A tryptophan on a helix, next to a β-strand that offers backbone hydrogen bonds, marks the binding site on this target, a HIT domain-containing protein from Actinomycetota. Nothing here is measured: all structures and effects on binding come from a predictive model.

Target sequence: MLERLWAGWRSEYVSGFGPEGNNVPQDGESIFSRILASGLPDDETHIVARGSKCFVILNAYPYASGHCLVLPYRQVANLEDLTDDERNELWLTVRDATLALKTAFAPAGLNVGLNLGAPAGGSVAQHLHVHLVPRWVGDTNFTVAIANTKVLSEPLTTTASRLRAAWPKGSPR

Starting minibinder: DDVEVYQIGDYLEFIFRVNGKEYELVMNLDSKSVFVFLDVDDVDFLPELFNLVFEQYKKFKLRR

In silico complex, binder last:
């Protein structure tokens, strides 16, 4: 169980933005940094929350409804590269996203995970991100679903709207 | 209020007990991934829990 869970959480997030247009990552630039620099509105990029140092974006290829990523704006690969302020906000943002997911989707549980550094095998290992994956009783083993099988319960724009509406008051926006 | 660490093959399992509640985190030693299974009703402890995980990660990565 745990081994399949970990092996299947490698992110395949390649694009939730308009890649055929004018927003192709440059050398060394993470896809997330490209999205931030694109100037596209949040309802096109599916950014659902913006804090001073961290933001939350929907996974473009969600394992389950509400699968989201919490990231610092600054492109760093490792936890120790974050400033103390960035790291503290990162964890508070994970808490806020968990509350929003609880309100919006009422999951039975939540898997939280991250890959630490380049050897972790993530497709965007150069940009630290935390996965939040909702779980329900009797759901398919989510490790199997990560192979680009979409949970098509609703469009990403609707998911983003629900999370924005459910975001805790007084938290980073 | 204690930490237990178990090794299961290439994984370290951390069990934190805080205020009578138990939290399990798992670190993959090969891929250096950390995963947590959370009860969503315990959200207020998440920042403290992740800071504890970060301290254990530092001890493993930077001091070993």
């Amino acid at each position: 169980m745990l081994e399949r869970l970990w092996a299947g959480w490698r992110s395949e997030y390649v694009s939730g933005f308009g890649p055929e247009g004018n927003n192709v990552p440059q050398d060394g630039e993470s896809i997330f940094s490209r999205i931030l620099a694109s100037g596209l509105p949040d309802d096109e990029t599916h950014i659902v929350a913006r804090g001073s140092k961290c933001f939350v974006i929907l996974n473009a290829y969600p394992y389950a409804s509400g699968h989201c990523l919490v990231l610092p704006y600054r492109q760093v690969a490792n936890l120790e590269d974050l400033t103390d302020d960035e790291r503290n906000e990162l964890w508070l943002t994970v808490r806020d996203a968990t509350l929003a997911l609880k309100t919006a989707f009422a999951p039975a549980g939540l898997n939280v995970g991250l890959n630490l550094g380049a050897p972790a095998g993530g497709s965007v290992a150069q940009h630290l991100h935390v996965h939040l994956v909702p779980r329900w009783v009797g759901d398919t083993n989510f490790t199997v679903a990560i192979a680009n099988t979409k949970v098509l319960s609703e469009p990403l724009t609707t998911t983003a709207s629900r999370l924005r509406a459910a975001w805790p008051k007084g938290s980073p926006r | 209020d204690d930490v237990e660490v178990y090794q299961i093959g290439d994984y370290l399992e951390f069990i934190f007990r805080v205020n009578g509640k138990e939290y399990e985190l798992v670190m993959n030693l090969d891929s250096k991934s950390v995963f947590v299974f959370l009860d969503v009703d315990d959200v207020d402890f998440l920042p403290e829990l992740f800071n504890l995980v970060f301290e254990q990660y530092k001890k493993f990565k930077l001091r070993r």

The binder's fourth strand pairs with the target's strand from Leu110 to Leu114, while its helix lies against the target's Trp91, Arg95, Thr98, Leu79 and Glu80. Every substitution is made in the binder, and each trial is compared with the best design so far, called the reference.

## Trial 1: Positions 43 and 47

Once V43L and P47I are in the sequence, predicted affinity is lower. In the reference, the binder's Val43 rests on the target's Thr98 and Leu99, and Pro47 on Trp91, Leu92 and Arg95. Larger side chains may crowd these helices, but the variant cannot be placed reliably, and neither substitution is isolated.

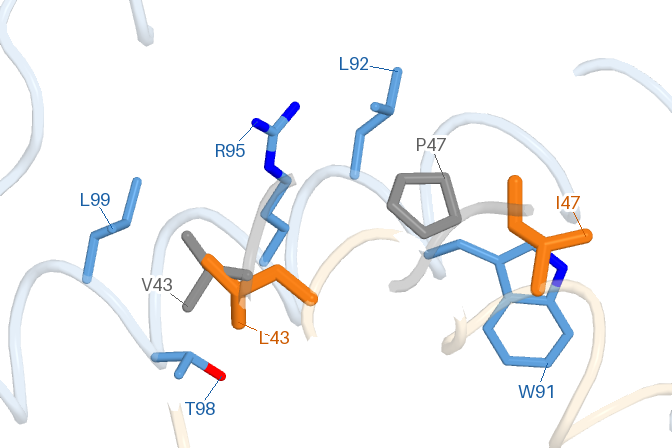
V43L and P47I near the target's Trp91, Arg95 and Thr98, with old side chains gray, new ones orange and target residues blue. Here and below, any dashes link polar atoms that lie close in one sampled model; only those that persist from model to model count as bonds in the text.

## Trial 2: Position 38

The L38Q variant is predicted to bind about as well as the reference, which stays. Leu38 makes a backbone hydrogen bond to the target's Leu110 and packs against Val112. Polar glutamine only grazes Leu110 and Asn111 in a shifted pose, so the contacts do not explain this tolerance.

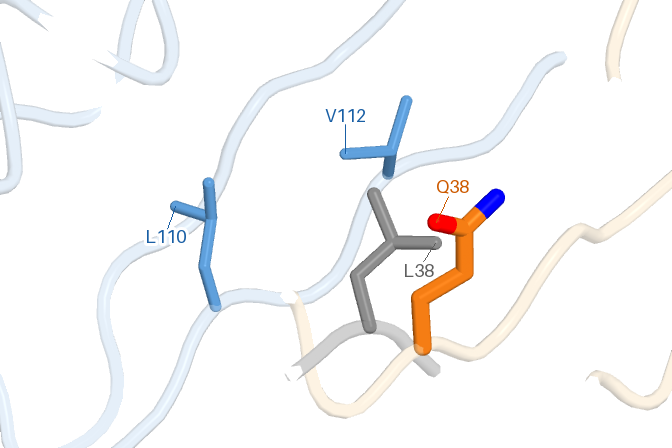
L38Q beside the target's Leu110 and Val112.

## Trial 3: Positions 35 and 41

The model estimates that F35I with D41S diminishes binding. The pair removes an aromatic ring from the target's Trp6 and Trp9, and a salt bridge to its Lys102. Either loss could matter, and the variant's placement is uncertain.

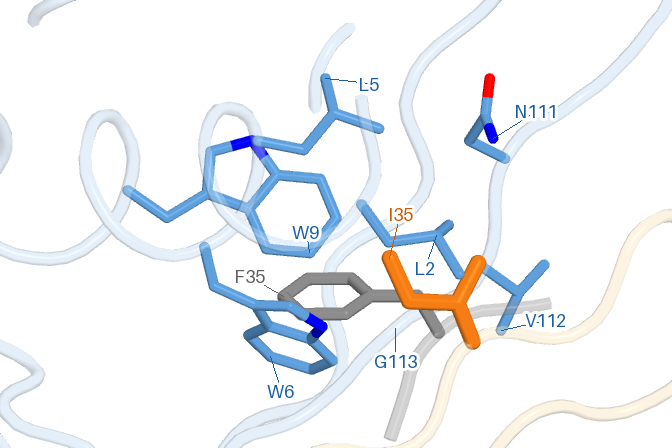
F35I near the target's Trp6, Trp9 and Val112.

## Trial 4: Positions 32 and 37

With K32M and F37Y, predicted affinity rises, and this variant becomes the reference. Lys32 lay against the target's Leu116, whereas nonpolar Met32 packs on both Leu114 and Leu116. Residue 37 touches the target only lightly, before and after. The strand pairing also slips, so that the binder's Val34 bonds to the target's Val112 instead of Leu114. The gain cannot be assigned to either substitution alone.

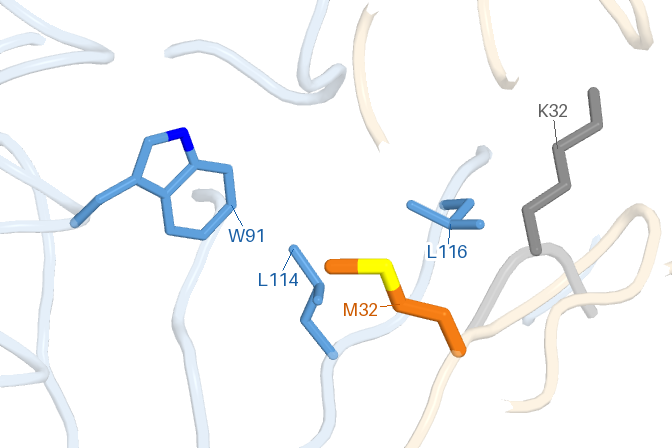
K32M near the target's Leu114 and Leu116, with the old binder laid onto the new pose.

## Trial 5: Positions 39 and 54

For the D39R and F54Y variant, the modelled interface binds worse. Asp39 brushes the target's Ala108, while arginine finds no lasting partner. Tyr54 keeps phenylalanine's contacts with the target's Leu79 and Arg87 but loses Glu80. The pose moves as well, leaving the cause unresolved.

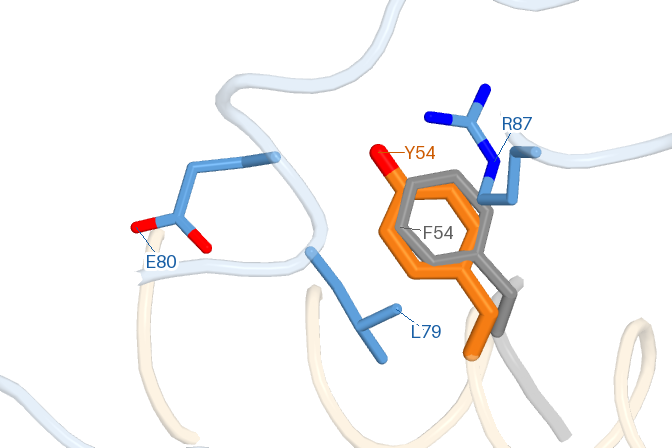
F54Y beside the target's Leu79, Glu80 and Arg87.

## Trial 6: Position 57

The model estimates that Y57S weakens binding. Tyr57 packs against the target's Leu79, Glu80 and Leu116 and hydrogen-bonds to Glu80. Serine is probably too short to do the same, though no dependable pose emerges to confirm it.

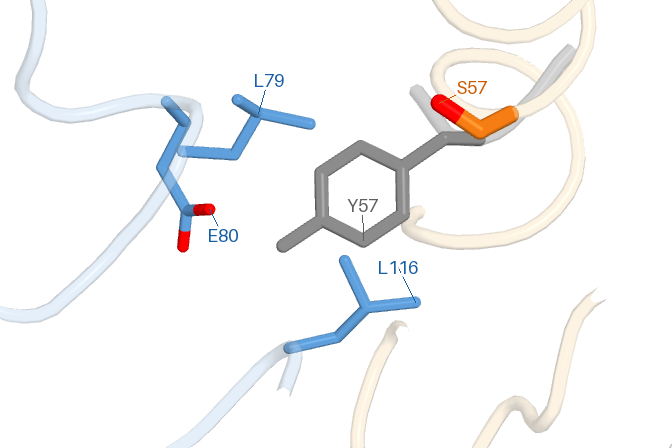
Y57S near the target's Leu79, Glu80 and Leu116, with the variant laid onto the earlier pose.

## Trial 7: Positions 33 and 47

Once S33D and P47S are in place, predicted affinity is far lower. Ser33 only skims the target's Val112 and Gly113, while Pro47 sits against Trp91, Leu92 and Arg95. Losing proline's nonpolar ring could be costly, but the pose is uncertain and this trial cannot separate the two changes.

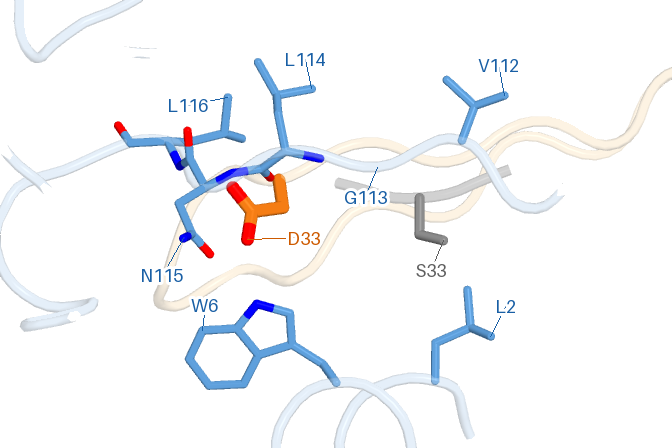
S33D near the target's Val112, Gly113 and Asn115, with the variant laid onto the earlier pose.

## Trial 8: Position 33

The S33N variant is expected to bind much like the reference, which is kept. Asparagine, like serine, merely brushes the target's strand around Val112 and Gly113, apparently without finding a hydrogen-bond partner.

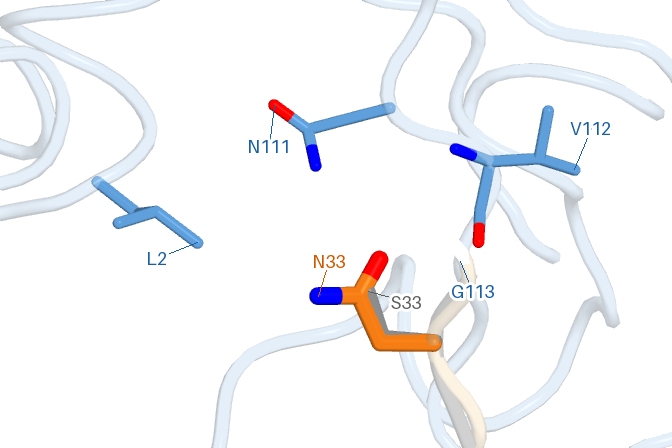
S33N beside the target's Asn111, Val112 and Gly113.

## Trial 9: Position 35

The model estimates that F35W boosts binding, making this the new reference. Phe35 lay on the target's Gly109, Leu110, Asn111 and Arg135, while Trp35 covers Asn111, Val112, Gly113 and His131. Glycine has no side chain, which plausibly leaves room for the broad indole ring. The strands also return to their original pairing, with the binder's Met32, Val34 and Val36 bonded to the target's Leu116, Leu114 and Val112.

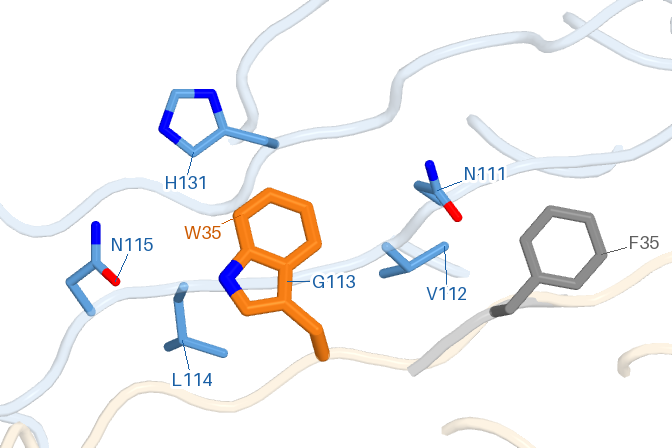
F35W near the target's Asn111, Gly113 and His131, with the old binder laid onto the new pose.

## Trial 10: Position 47

With P47G in the sequence, predicted affinity drops sharply, and the model cannot settle on a pose. Glycine gives up proline's packing against the target's Trp91 and Leu92 and may loosen the binder's helix. Isoleucine and serine here also appeared in unfavorable pairs, suggesting that the compact, rigid ring suits this spot.

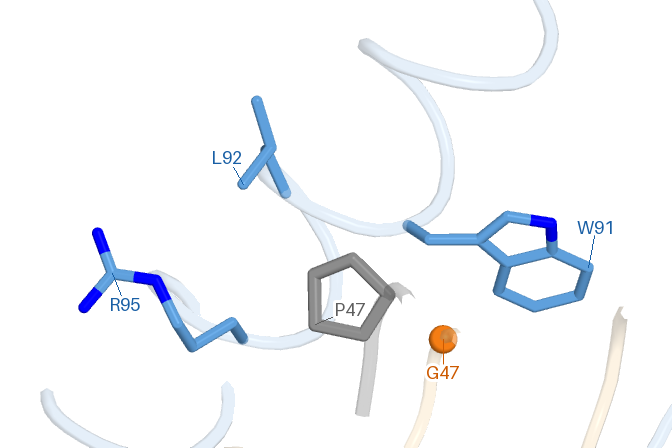
P47G beside the target's Trp91, Leu92 and Arg95.

## Trial 11: Position 33

For the S33D variant, the interface is predicted to bind better, and it becomes the reference. Serine hardly touched the target's Asn115, but aspartate hydrogen-bonds to it, and the binder's Val34 gains packing on Leu116. Trial 7 included this same substitution, but alongside P47S and on a reference with a different strand pairing. A polar group's value probably depends on having a partner within reach.

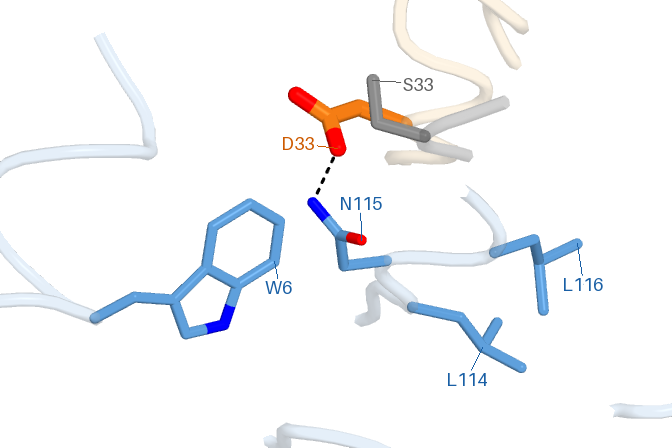
S33D near the target's Leu114, Asn115 and Leu116.

## Trial 12: Position 43

The model estimates that V43I diminishes binding. Valine contacts the target's Thr98 and Leu99, while isoleucine contacts Val94 and Thr98. The pose shifts, and the binder's Asn51 loses its hydrogen bond to the target's Trp91. Together with the leucine in trial 1, this suggests little room for extra bulk.

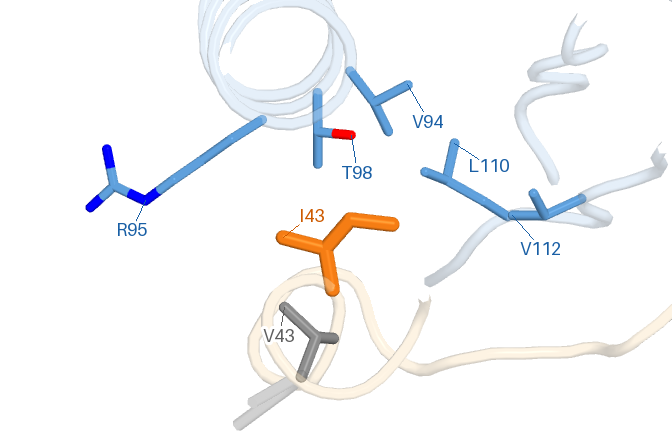
V43I near the target's Val94 and Thr98, with the old binder laid onto the new pose.

## Trial 13: Position 41

Once D41E is introduced, predicted affinity is much lower. Aspartate grazes the target's Leu99, and the longer glutamate grazes Lys102. The binder's Val40 exchanges its backbone hydrogen bond to Lys102 for packing contacts. These modest changes do not account for so large a drop.

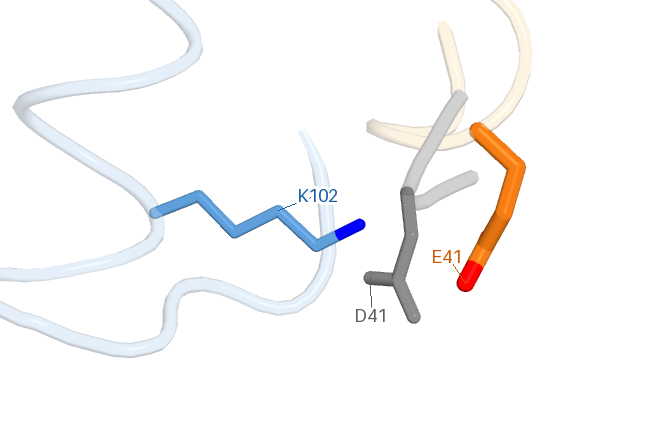
D41E beside the target's Lys102.

## Trial 14: Position 51

The N51Q variant is predicted to bind far worse. Both amides hydrogen-bond to the target's Trp91, while elsewhere the binder's Leu62 loses contact with the target's Glu80. The longer side chain may fit awkwardly, but the contacts offer no clear explanation.

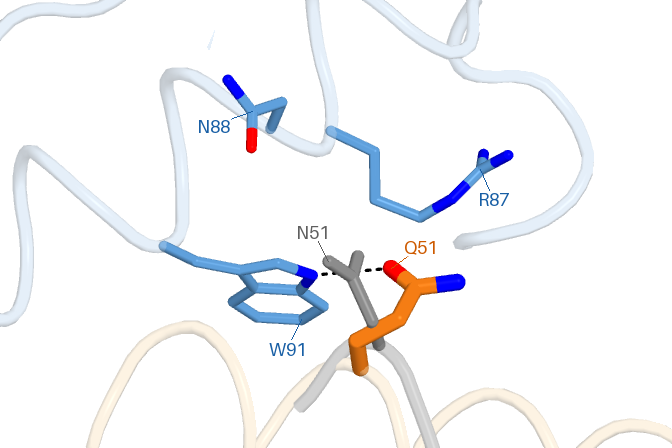
N51Q near the target's Arg87, Asn88 and Trp91.

## Trial 15: Position 50

The model estimates that F50S greatly weakens binding. Phe50 spans the target's Trp91 and Val112, linking helix and strand, whereas serine reaches only Trp91 in a shifted pose. A small polar group probably leaves this hydrophobic space underfilled.

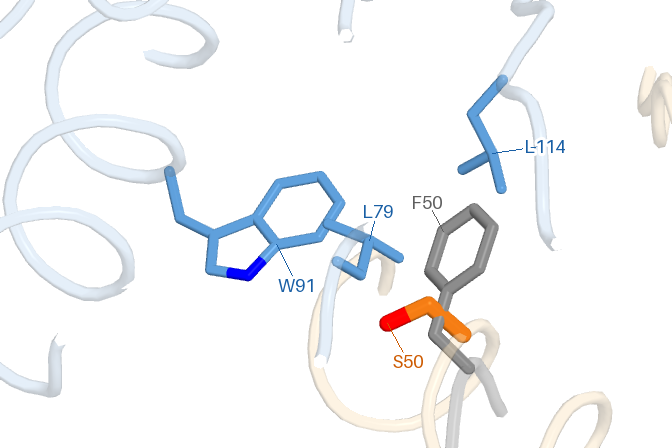
F50S near the target's Leu79, Trp91 and Leu114, with the old binder laid onto the new pose.

## Trial 16: Positions 31 and 35

With S31N and W35S, predicted affinity falls steeply. Ser31 barely reaches the target's Gly117, and asparagine makes no stable contact. Trp35 packs against the target's Leu2, Trp6, His131 and Asn111 to Gly113, while serine only skims the surface. The missing ring is the likelier cause, although the pair does not isolate it.

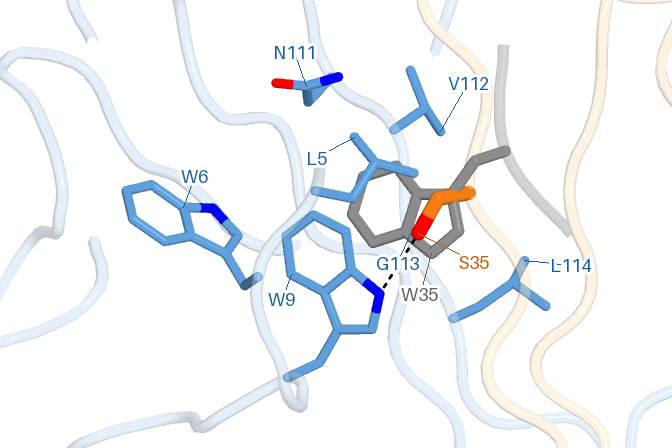
W35S near the target's Trp6, Asn111 and Gly113.

## Trial 17: Positions 38 and 54

For the L38I and F54I variant, the modelled interface binds better, and it takes over as the reference. Ile38 keeps the backbone bond to the target's Leu110 and adds packing on Val112, and its branched shape generally suits a strand. Ile54 retains the target's Leu79 and Glu80 but trades Arg87 for Leu116. Either change may improve hydrophobic packing in the shifted pose.

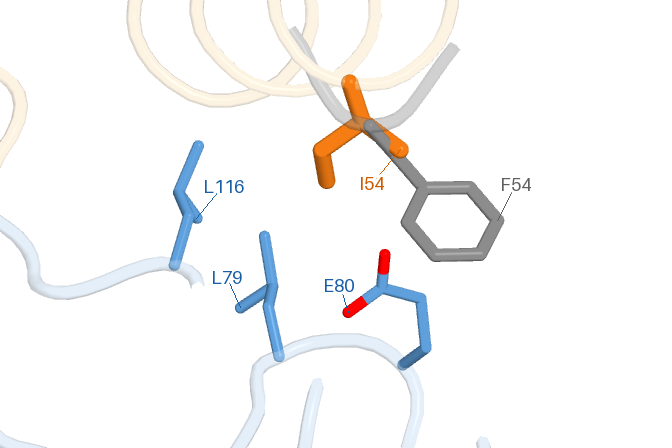
F54I near the target's Leu79, Glu80 and Leu116, with the old binder laid onto the new pose.

## Trial 18: Positions 34 and 39

The model estimates that V34L with D39P greatly diminishes binding. Leu34 keeps valine's contacts with the target's Leu114 and Leu116, and Pro39, like aspartate, only brushes Ala108 and Gly109. However, the binder's Ile38 loses its packing on the target's Val112, and Ile54 loses Glu80. Proline may constrain the loop, or leucine may suit the strand less well.

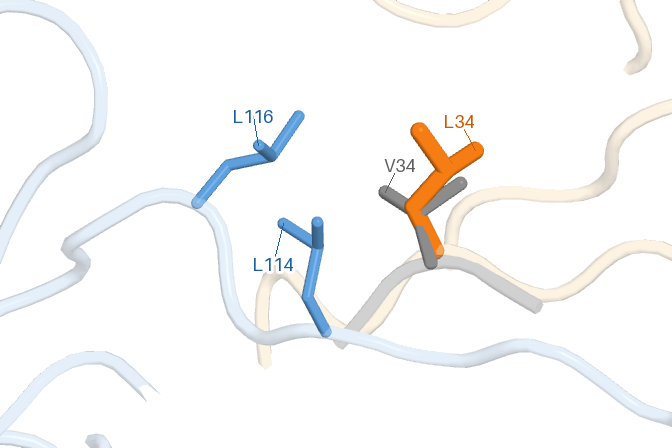
V34L beside the target's Leu114 and Leu116.

## The final design

The best design comes from trial 17 and carries K32M, S33D, F35W, F37Y, L38I and F54I. It is predicted to bind far better than the start, with a confidently modelled interface.

Final sequence: DDVEVYQIGDYLEFIFRVNGKEYELVMNLDSMDVWVYIDVDDVDFLPELFNLVIEQYKKFKLRR

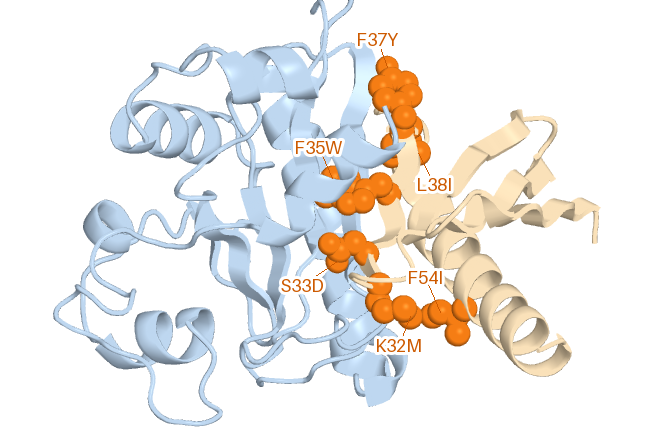
The final complex, with the target pale blue, the binder pale orange and side chains that differ from the start as orange spheres.

The predictions favor a binder strand whose residues 32, 34, 36 and 38 pair with the backbone of the target's Leu116, Leu114, Val112 and Leu110. Along it, they favor tryptophan at 35 over the target's Gly113 and aspartate at 33 within reach of Asn115. Met32, Tyr37, Ile38 and Ile54 belong to the favored design too, though they are tested only in pairs.

On the binder's helix, the model prefers a small valine at 43, with proline at 47 and phenylalanine at 50 against the target's Trp91. The binder's Asp41 and Asp44 supply salt bridges to the target's Lys102 and Arg95. The predictions argue against shrinking the aromatics at 35, 50 and 57, replacing Pro47, or lengthening residues 41, 43 and 51, where even one added carbon is unfavorable.